Interviewer: An arginine on one of the target's strands sits amid aromatic and aliphatic side chains. The target is a DUF669 domain-containing protein from Chryseobacterium: MEKFNILKNDDPLDIQIIADTVKPAQTLVYKVKGDSYELLTSSKKTFDGNIAYNAFHEIIFEKITDKIGSLKDWKLRIVTFVNSLPASVKNKADFEEYVLDGNVNMKYTLKEKTNIQEYGVLKETDFVLNKFNEGIIIKDIEMS

The starting design is a 76-residue minibinder: SLYELIKRNGYARAGALEDYVKEDPAYKKYEAELDRLRAEIDATPATEEGEDRLQDLLLQILEILFKIYDAKKAAQ

The two are predicted to dock like this:
């Protein structure tokens, strides 16, 4: 699991997520601890008349807490749903390759003042595919 | 309708995660709660107020499926 090392409990935390794809996509950001889940934010853009997804979306350095110490021992779970995958994507391994080939460019950035960490999909990322050609990209980041 | 689009998309998202987790032994622990939430979805009217409730219920299903996902990952 990837980590973010908290410097000072009273610092705020900002998040930026970029999901660059031509496919309909949406991102949800949770904090998770044991059985406790809380949705912190989600991508805000909706396509005209399409309530489900945007082809490109970005959460731009949104402050998700005034005091990052409140997230100590939680993990952030960043979940991106990608719809309308081509028929050639038939299983989890195909979806992973589809993403790693650059068809879904993910960038995750956490910012505690000057402490800035970037994450990508090359490492510690889980991929789930359903039978309806919808994929899920799951990035967990432990707050410690 | 917006109600039907929300329901279809929400079930598609839940279905993706459910297919991944349904064979895990931990699934049985939450099966009754999932069934209760599905029943509540079926009882939710196709109104603007119902649309908001439907989204909330679908998010609750997704949270439960992620709990099973975590249990599955921990057992690996």
């Amino acid at each position: 699991m990837e980590k973010f090392n908290i410097l000072k409990n009273d610092d705020p935390l900002d998040i930026q997520i970029i999901a660059d794809t031509v496919k309909p996509a949406q991102t949800l950001v949770y904090k998770v601890k044991g059985d406790s889940y809380e949705l912190l934010t989600s991508s805000k853009k909706t396509f005209d008349g399409n309530i489900a997804y945007n082809a490109f979306h970005e959460i731009i350095f949104e402050k998700i807490t005034d005091k990052i110490g409140s997230l100590k021992d939680w993990k952030l779970r960043i979940v991106t749903f990608v719809n309308s995958l081509p028929a050639s994507v038939k299983n989890k391994a195909d979806f992973e390759e589809y993403v790693l080939d650059g068809n879904v460019n993910m960038k995750y950035t956490l910012k505690e003042k000057t402490n800035i960490q970037e994450y990508g999909v090359l490492k510690e990322t889980d991929f789930v595919l359903n039978k309806f050609n919808e994929g899920i990209i799951i990035k967990d980041i432990e707050m410690s | 309708s917006l109600y039907e689009l929300i329901k279809r998309n929400g079930y598609a998202r839940a279905g993706a995660l459910e297919d991944y987790v349904k064979e895990d032994p931990a699934y049985k622990k939450y099966e009754a709660e999932l069934d209760r939430l599905r029943a509540e979805i079926d009882a939710t009217p196709a109104t603007e107020e119902g649309e908001d409730r439907l989204q909330d219920l679908l998010l609750q299903i997704l949270e439960i499926l992620f709990k099973i996902y975590d249990a599955k990952k921990a057992a690996q």

How do they meet?

Designer: The binder lays helices 1 and 3 across the target's strands, with helix 3 covering that arginine, R77. All structures and changes in binding here are computed, not measured. Each mutant is compared with the parent sequence, the best design so far.

Interviewer: What do I6T and R13A do in the binder's helix 1?

Designer: I6 has no steady contact, while R13 hydrogen-bonds to the target's Q26 and rests against Q26 and F81. The pair is predicted to strengthen binding and gives the new parent sequence. A13 keeps only the F81 contact, and T6 has no steady partner. A small residue may suit that aromatic surface, but neither mutation is isolated.

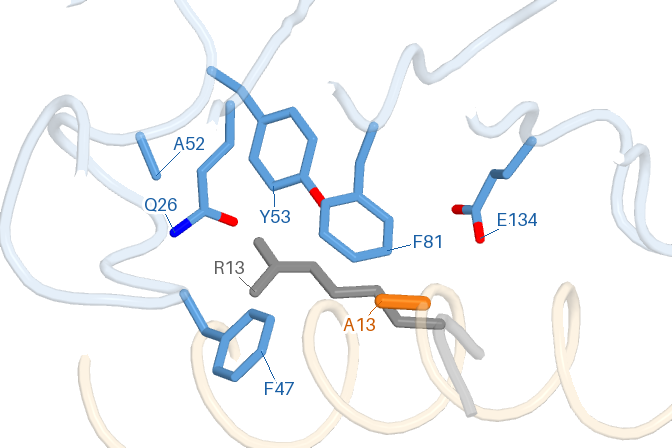
R13A near the target's Q26 and F81, with the old side chain gray, the new one orange and target residues blue. Each close-up shows one of several predicted models, with close polar atoms joined by dashes; only those that persist from model to model count as bonds in the text.

Interviewer: What about D70N, in helix 3?

Designer: D70 hydrogen-bonds to the target's Y37 and forms salt bridges with K75 and R77. Predicted affinity is far lower, with no reliable binding pose. Asparagine has a similar shape but no charge, suggesting that those basic neighbours need an acid.

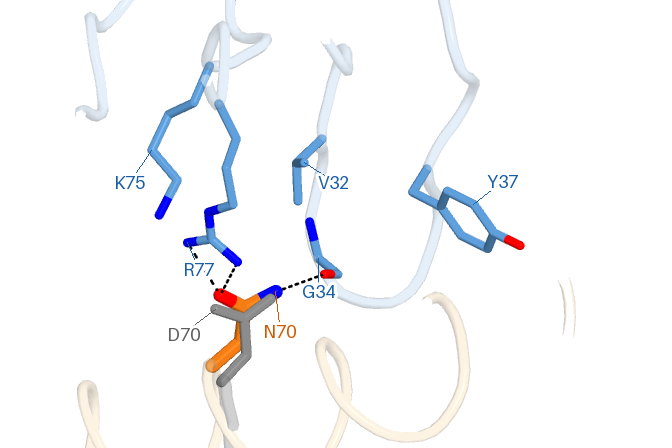
D70N beside the target's Y37, K75 and R77.

Interviewer: And L17K with D52A?

Designer: L17 now only grazes the target's I136, and D52 has no lasting contact. Together they are predicted to weaken binding greatly, leaving the placement uncertain. Lysine may be unwelcome near a hydrophobic patch, though D52A could also contribute.

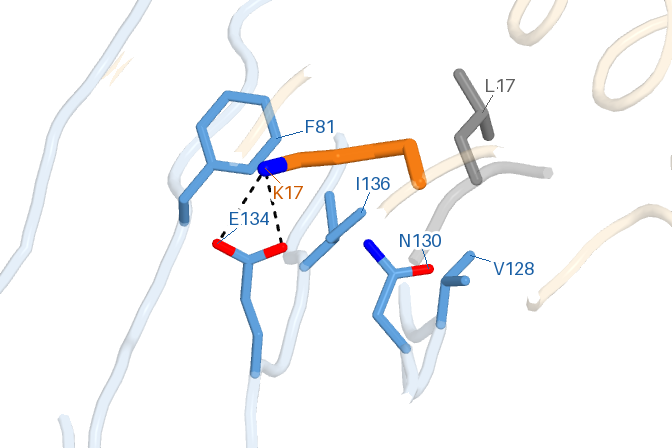
L17K with the target's V128, N130 and I136.

Interviewer: How does A16R fare?

Designer: A16 lies against the target's N130 and I136. Arginine lowers predicted affinity. It keeps both partners, reaches F81, and adds a salt bridge to E134 and a backbone hydrogen bond to N130. Those gains don't explain the result; confining a long, charged side chain may cost more than they return.

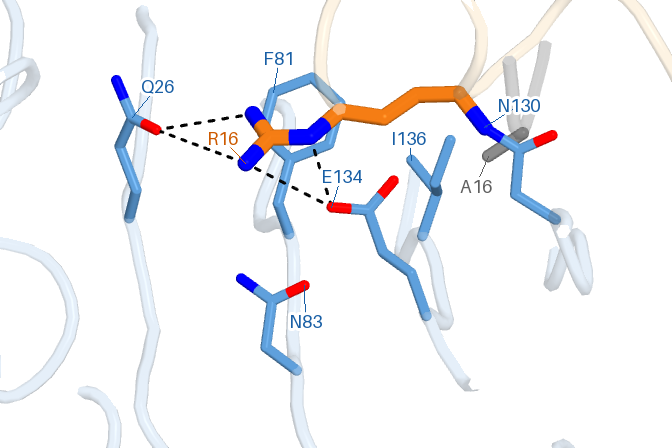
A16R among the target's F81, N130, E134 and I136.

Interviewer: Suppose we combine N9F and K67Y.

Designer: N9 brushes the target's F47, G49 and N83, while K67 leans on D35 and Y37. This mutant is predicted to weaken binding. F9 settles against A25, Q26, F81 and N83, and Y67 touches only D35. Either burying polar groups under the phenylalanine or losing the Y37 contact could be responsible.

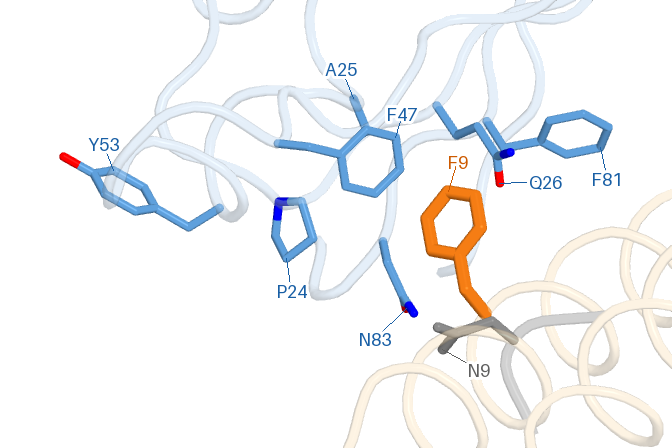
N9F near the target's A25, Q26, F81 and N83.

Interviewer: And N9F with E63K?

Designer: N9 starts from the same light contacts, and E63 lies against the target's Y37. Predicted affinity is lower here too. F9 meets Q26 and F81, and K63 stays on Y37. Suspicion falls on the shared N9F, but it never appears alone.

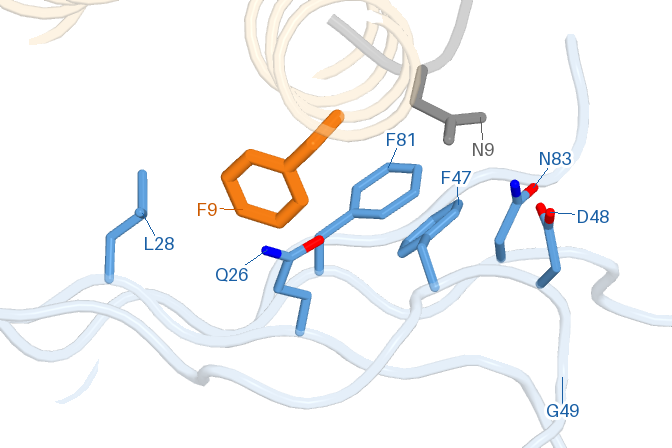
N9F beside the target's Q26 and F81.

Interviewer: What happens with L59M?

Designer: L59, in helix 3, nestles against the target's L39. Methionine is predicted to weaken binding. It touches L28 instead, so the branched leucine probably fits this spot better than a flexible chain does.

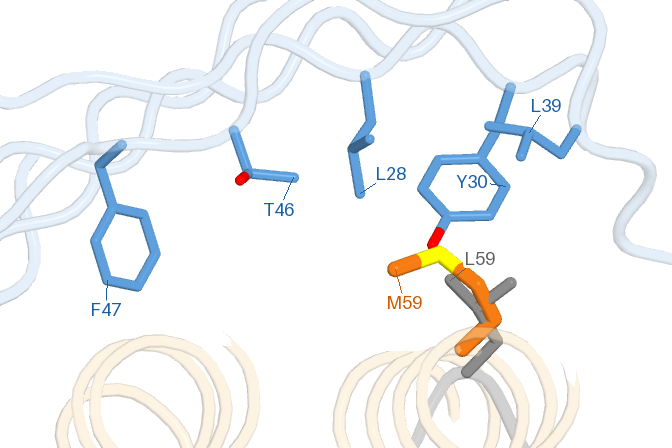
L59M with the target's L28, Y30 and L39.

Interviewer: And the same exchange at the binder's tip, L2M?

Designer: L2 makes only glancing contact with the target's N50. The mutant has lower predicted affinity. M2 finds no steady partner, and so small a change in contacts offers little explanation.

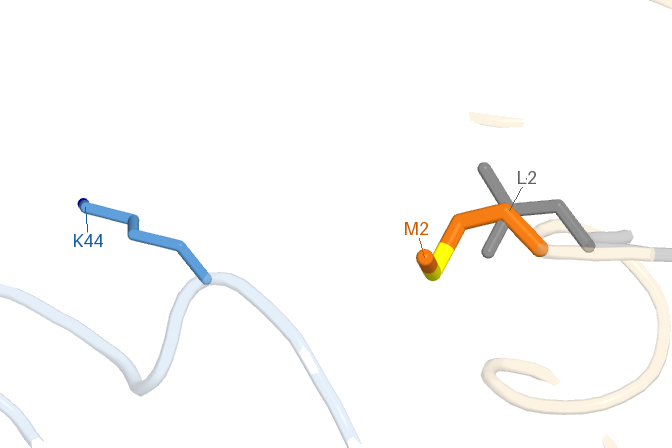
L2M near the target's K44, with the old binder laid onto the new pose.

Interviewer: What does D70V do?

Designer: It replaces the aspartate that links the target's Y37, K75 and R77. Predicted affinity falls sharply, and no trustworthy pose emerges. Valine can form neither the hydrogen bond nor the salt bridges, which is the likely cause.

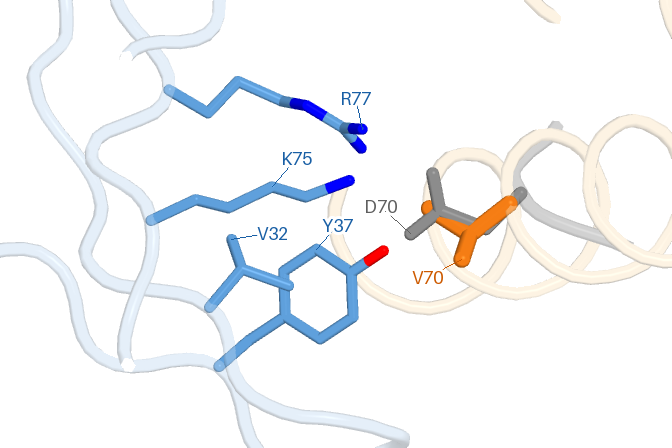
D70V by the target's Y37, K75 and R77, with the mutant laid onto the earlier design's pose.

Interviewer: How about L2H with F66W?

Designer: L2 skims the target's N50. F66 sits among Y30, Y37, R77, V79 and I138, with a backbone hydrogen bond to Y37. The combination is predicted to weaken binding severely, and the docking becomes uncertain. Tryptophan may be too large for that site, although L2H can't be cleared.

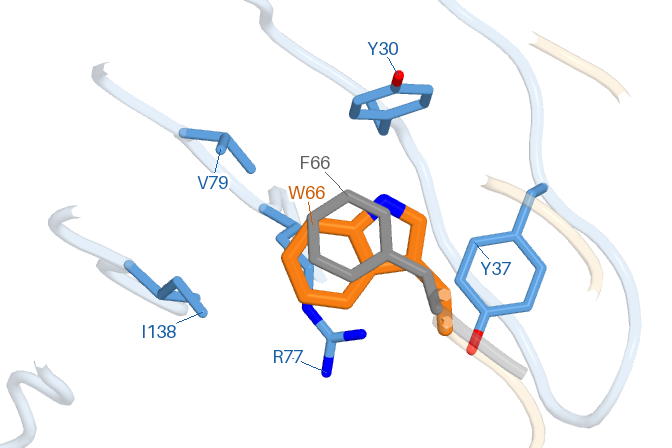
F66W amid the target's Y30, Y37, R77, V79 and I138.

Interviewer: What of Y69L and K73L?

Designer: Y69 presses on the target's R77, D126 and I138 and hydrogen-bonds to D126, which also forms a salt bridge with the binder's K73. With both leucines, predicted affinity is much lower and the pose is unresolved. Presumably D126 misses its polar partners, but the two effects can't be separated.

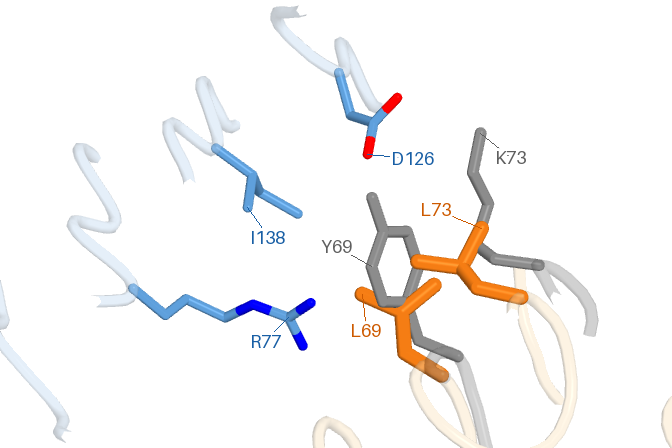
Y69L and K73L opposite the target's R77, D126 and I138.

Interviewer: D70E keeps the charge. How does it do alongside L2I?

Designer: D70 engages the target's Y37, K75 and R77, while L2 hardly reaches N50. These mutations are predicted to weaken binding substantially, with no dependable pose. Glutamate's extra carbon may misplace the acid, so reach could matter as well as charge, though L2I clouds that inference.

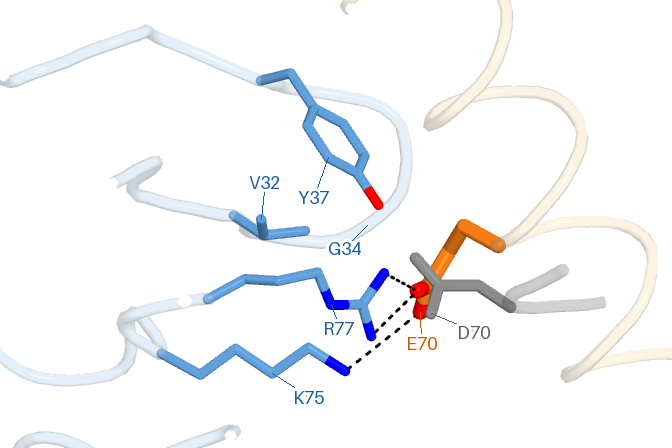
D70E next to the target's Y37, K75 and R77.

Interviewer: What about L17F?

Designer: L17 has just its faint contact with the target's I136. Phenylalanine is predicted to strengthen binding greatly, and this mutant becomes the parent sequence. F17 rests on the target's V128, and the pose shifts. The binder's T6 gains a hydrogen bond to Q26, while its R8 meets N83 and hydrogen-bonds to S84. Its A16 leaves N130 and I136, and its Y20 leaves V128. The larger ring seems to reseat helix 1, so the benefit may be spread along it.

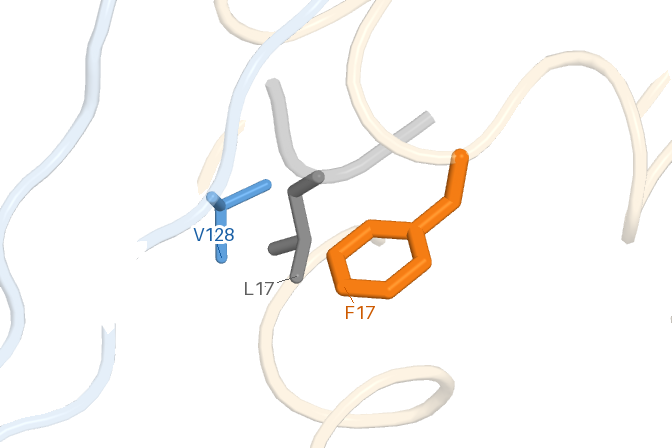
L17F at the target's V128, with the old binder laid onto the new pose.

Interviewer: And A12T?

Designer: A12 tucks against the target's F81 and E134, with a backbone hydrogen bond to N130. Predicted affinity is far lower. T12 keeps only E134, and the pose moves. The binder's A16 regains N130 and its F66 regains I138, but T6 loses Q26, and R8 loses N83 and S84. A branched side chain probably prevents the helix from lying so close.

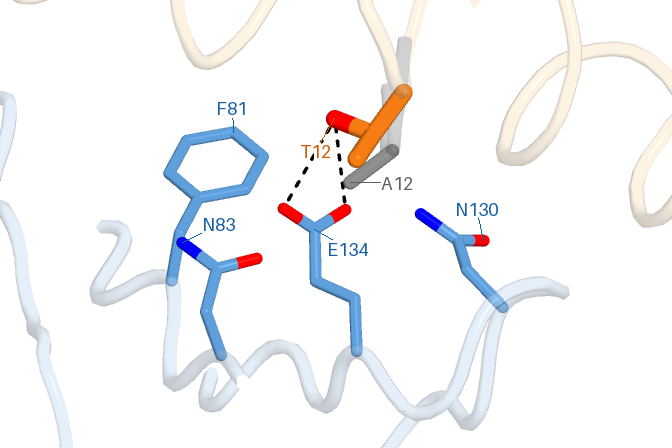
A12T with the target's F81, N130 and E134.

Interviewer: What if T6I and F17L restore two starting residues?

Designer: T6 hydrogen-bonds to the target's Q26, and F17 lies on V128. Reverting both is predicted to weaken binding markedly. I6 has no steady contact, L17 returns to I136, and the pose shifts. The binder's A16 meets N130 and I136, and its D19 meets N130, but R8 loses N83, S84 and a salt bridge to E134. This fits position 17 steering the helix, though the separate share of T6 is unknown.

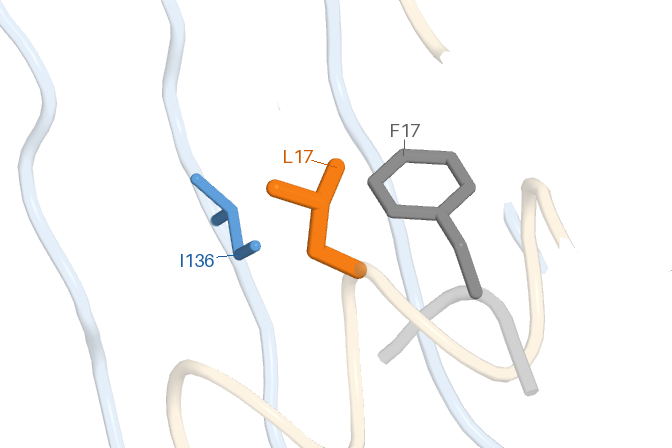
F17L at the target's I136, with the old binder laid onto the new pose.

Interviewer: How does L5W with D70L turn out?

Designer: L5 sits against the target's Q26 and F47, while D70 hydrogen-bonds to Y37 and pairs with R77. Predicted affinity drops steeply, without a credible pose. Losing the aspartate could suffice, given the other mutants there, so this says little about tryptophan.

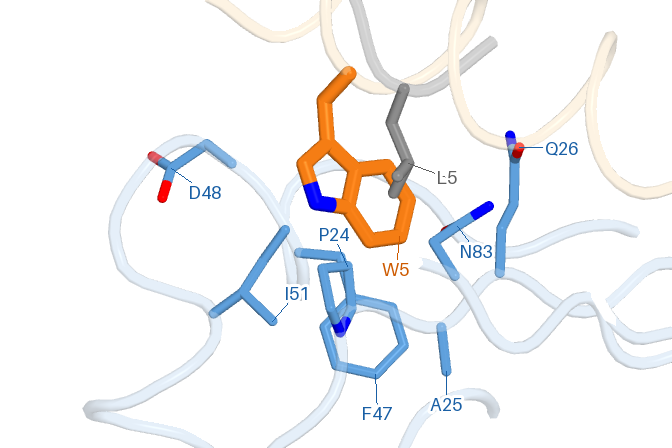
L5W near the target's Q26 and F47, with the mutant laid onto the earlier design's pose.

Interviewer: Which design is best overall?

Designer: The one carrying I6T, R13A and L17F, with a confidently modelled interface and far higher predicted affinity than the start: SLYELTKRNGYAAAGAFEDYVKEDPAYKKYEAELDRLRAEIDATPATEEGEDRLQDLLLQILEILFKIYDAKKAAQ

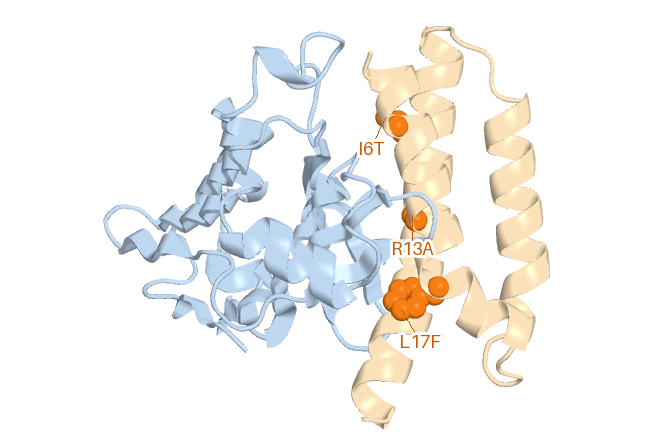
The whole final complex, with the target pale blue, the binder pale orange and side chains that differ from the start as orange spheres.

Interviewer: So what does this target want from a binder?

Designer: On helix 3, the predictions favor aspartate at 70, facing the target's Y37 and R77. They also favor keeping the binder's Y69 and K73 opposite D126, its F66 among Y30, Y37, R77 and V79, and leucine at 59 against L39. The evidence for 66, 69 and 73 comes from paired mutations.

On helix 1, they favor phenylalanine at 17 over the target's V128, and alanine at 12 close to F81. In that pose, the binder's A13 also touches F81, while its T6, R8 and N9 hydrogen-bond to Q26, S84 and N83.

They argue against replacing D70, putting threonine at 12 or arginine at 16, using methionine at 2 or 59 and, less certainly, placing phenylalanine at 9 or lysine at 17. Added contacts alone don't ensure higher predicted affinity; each side chain needs the size and polarity that suit its patch of the target.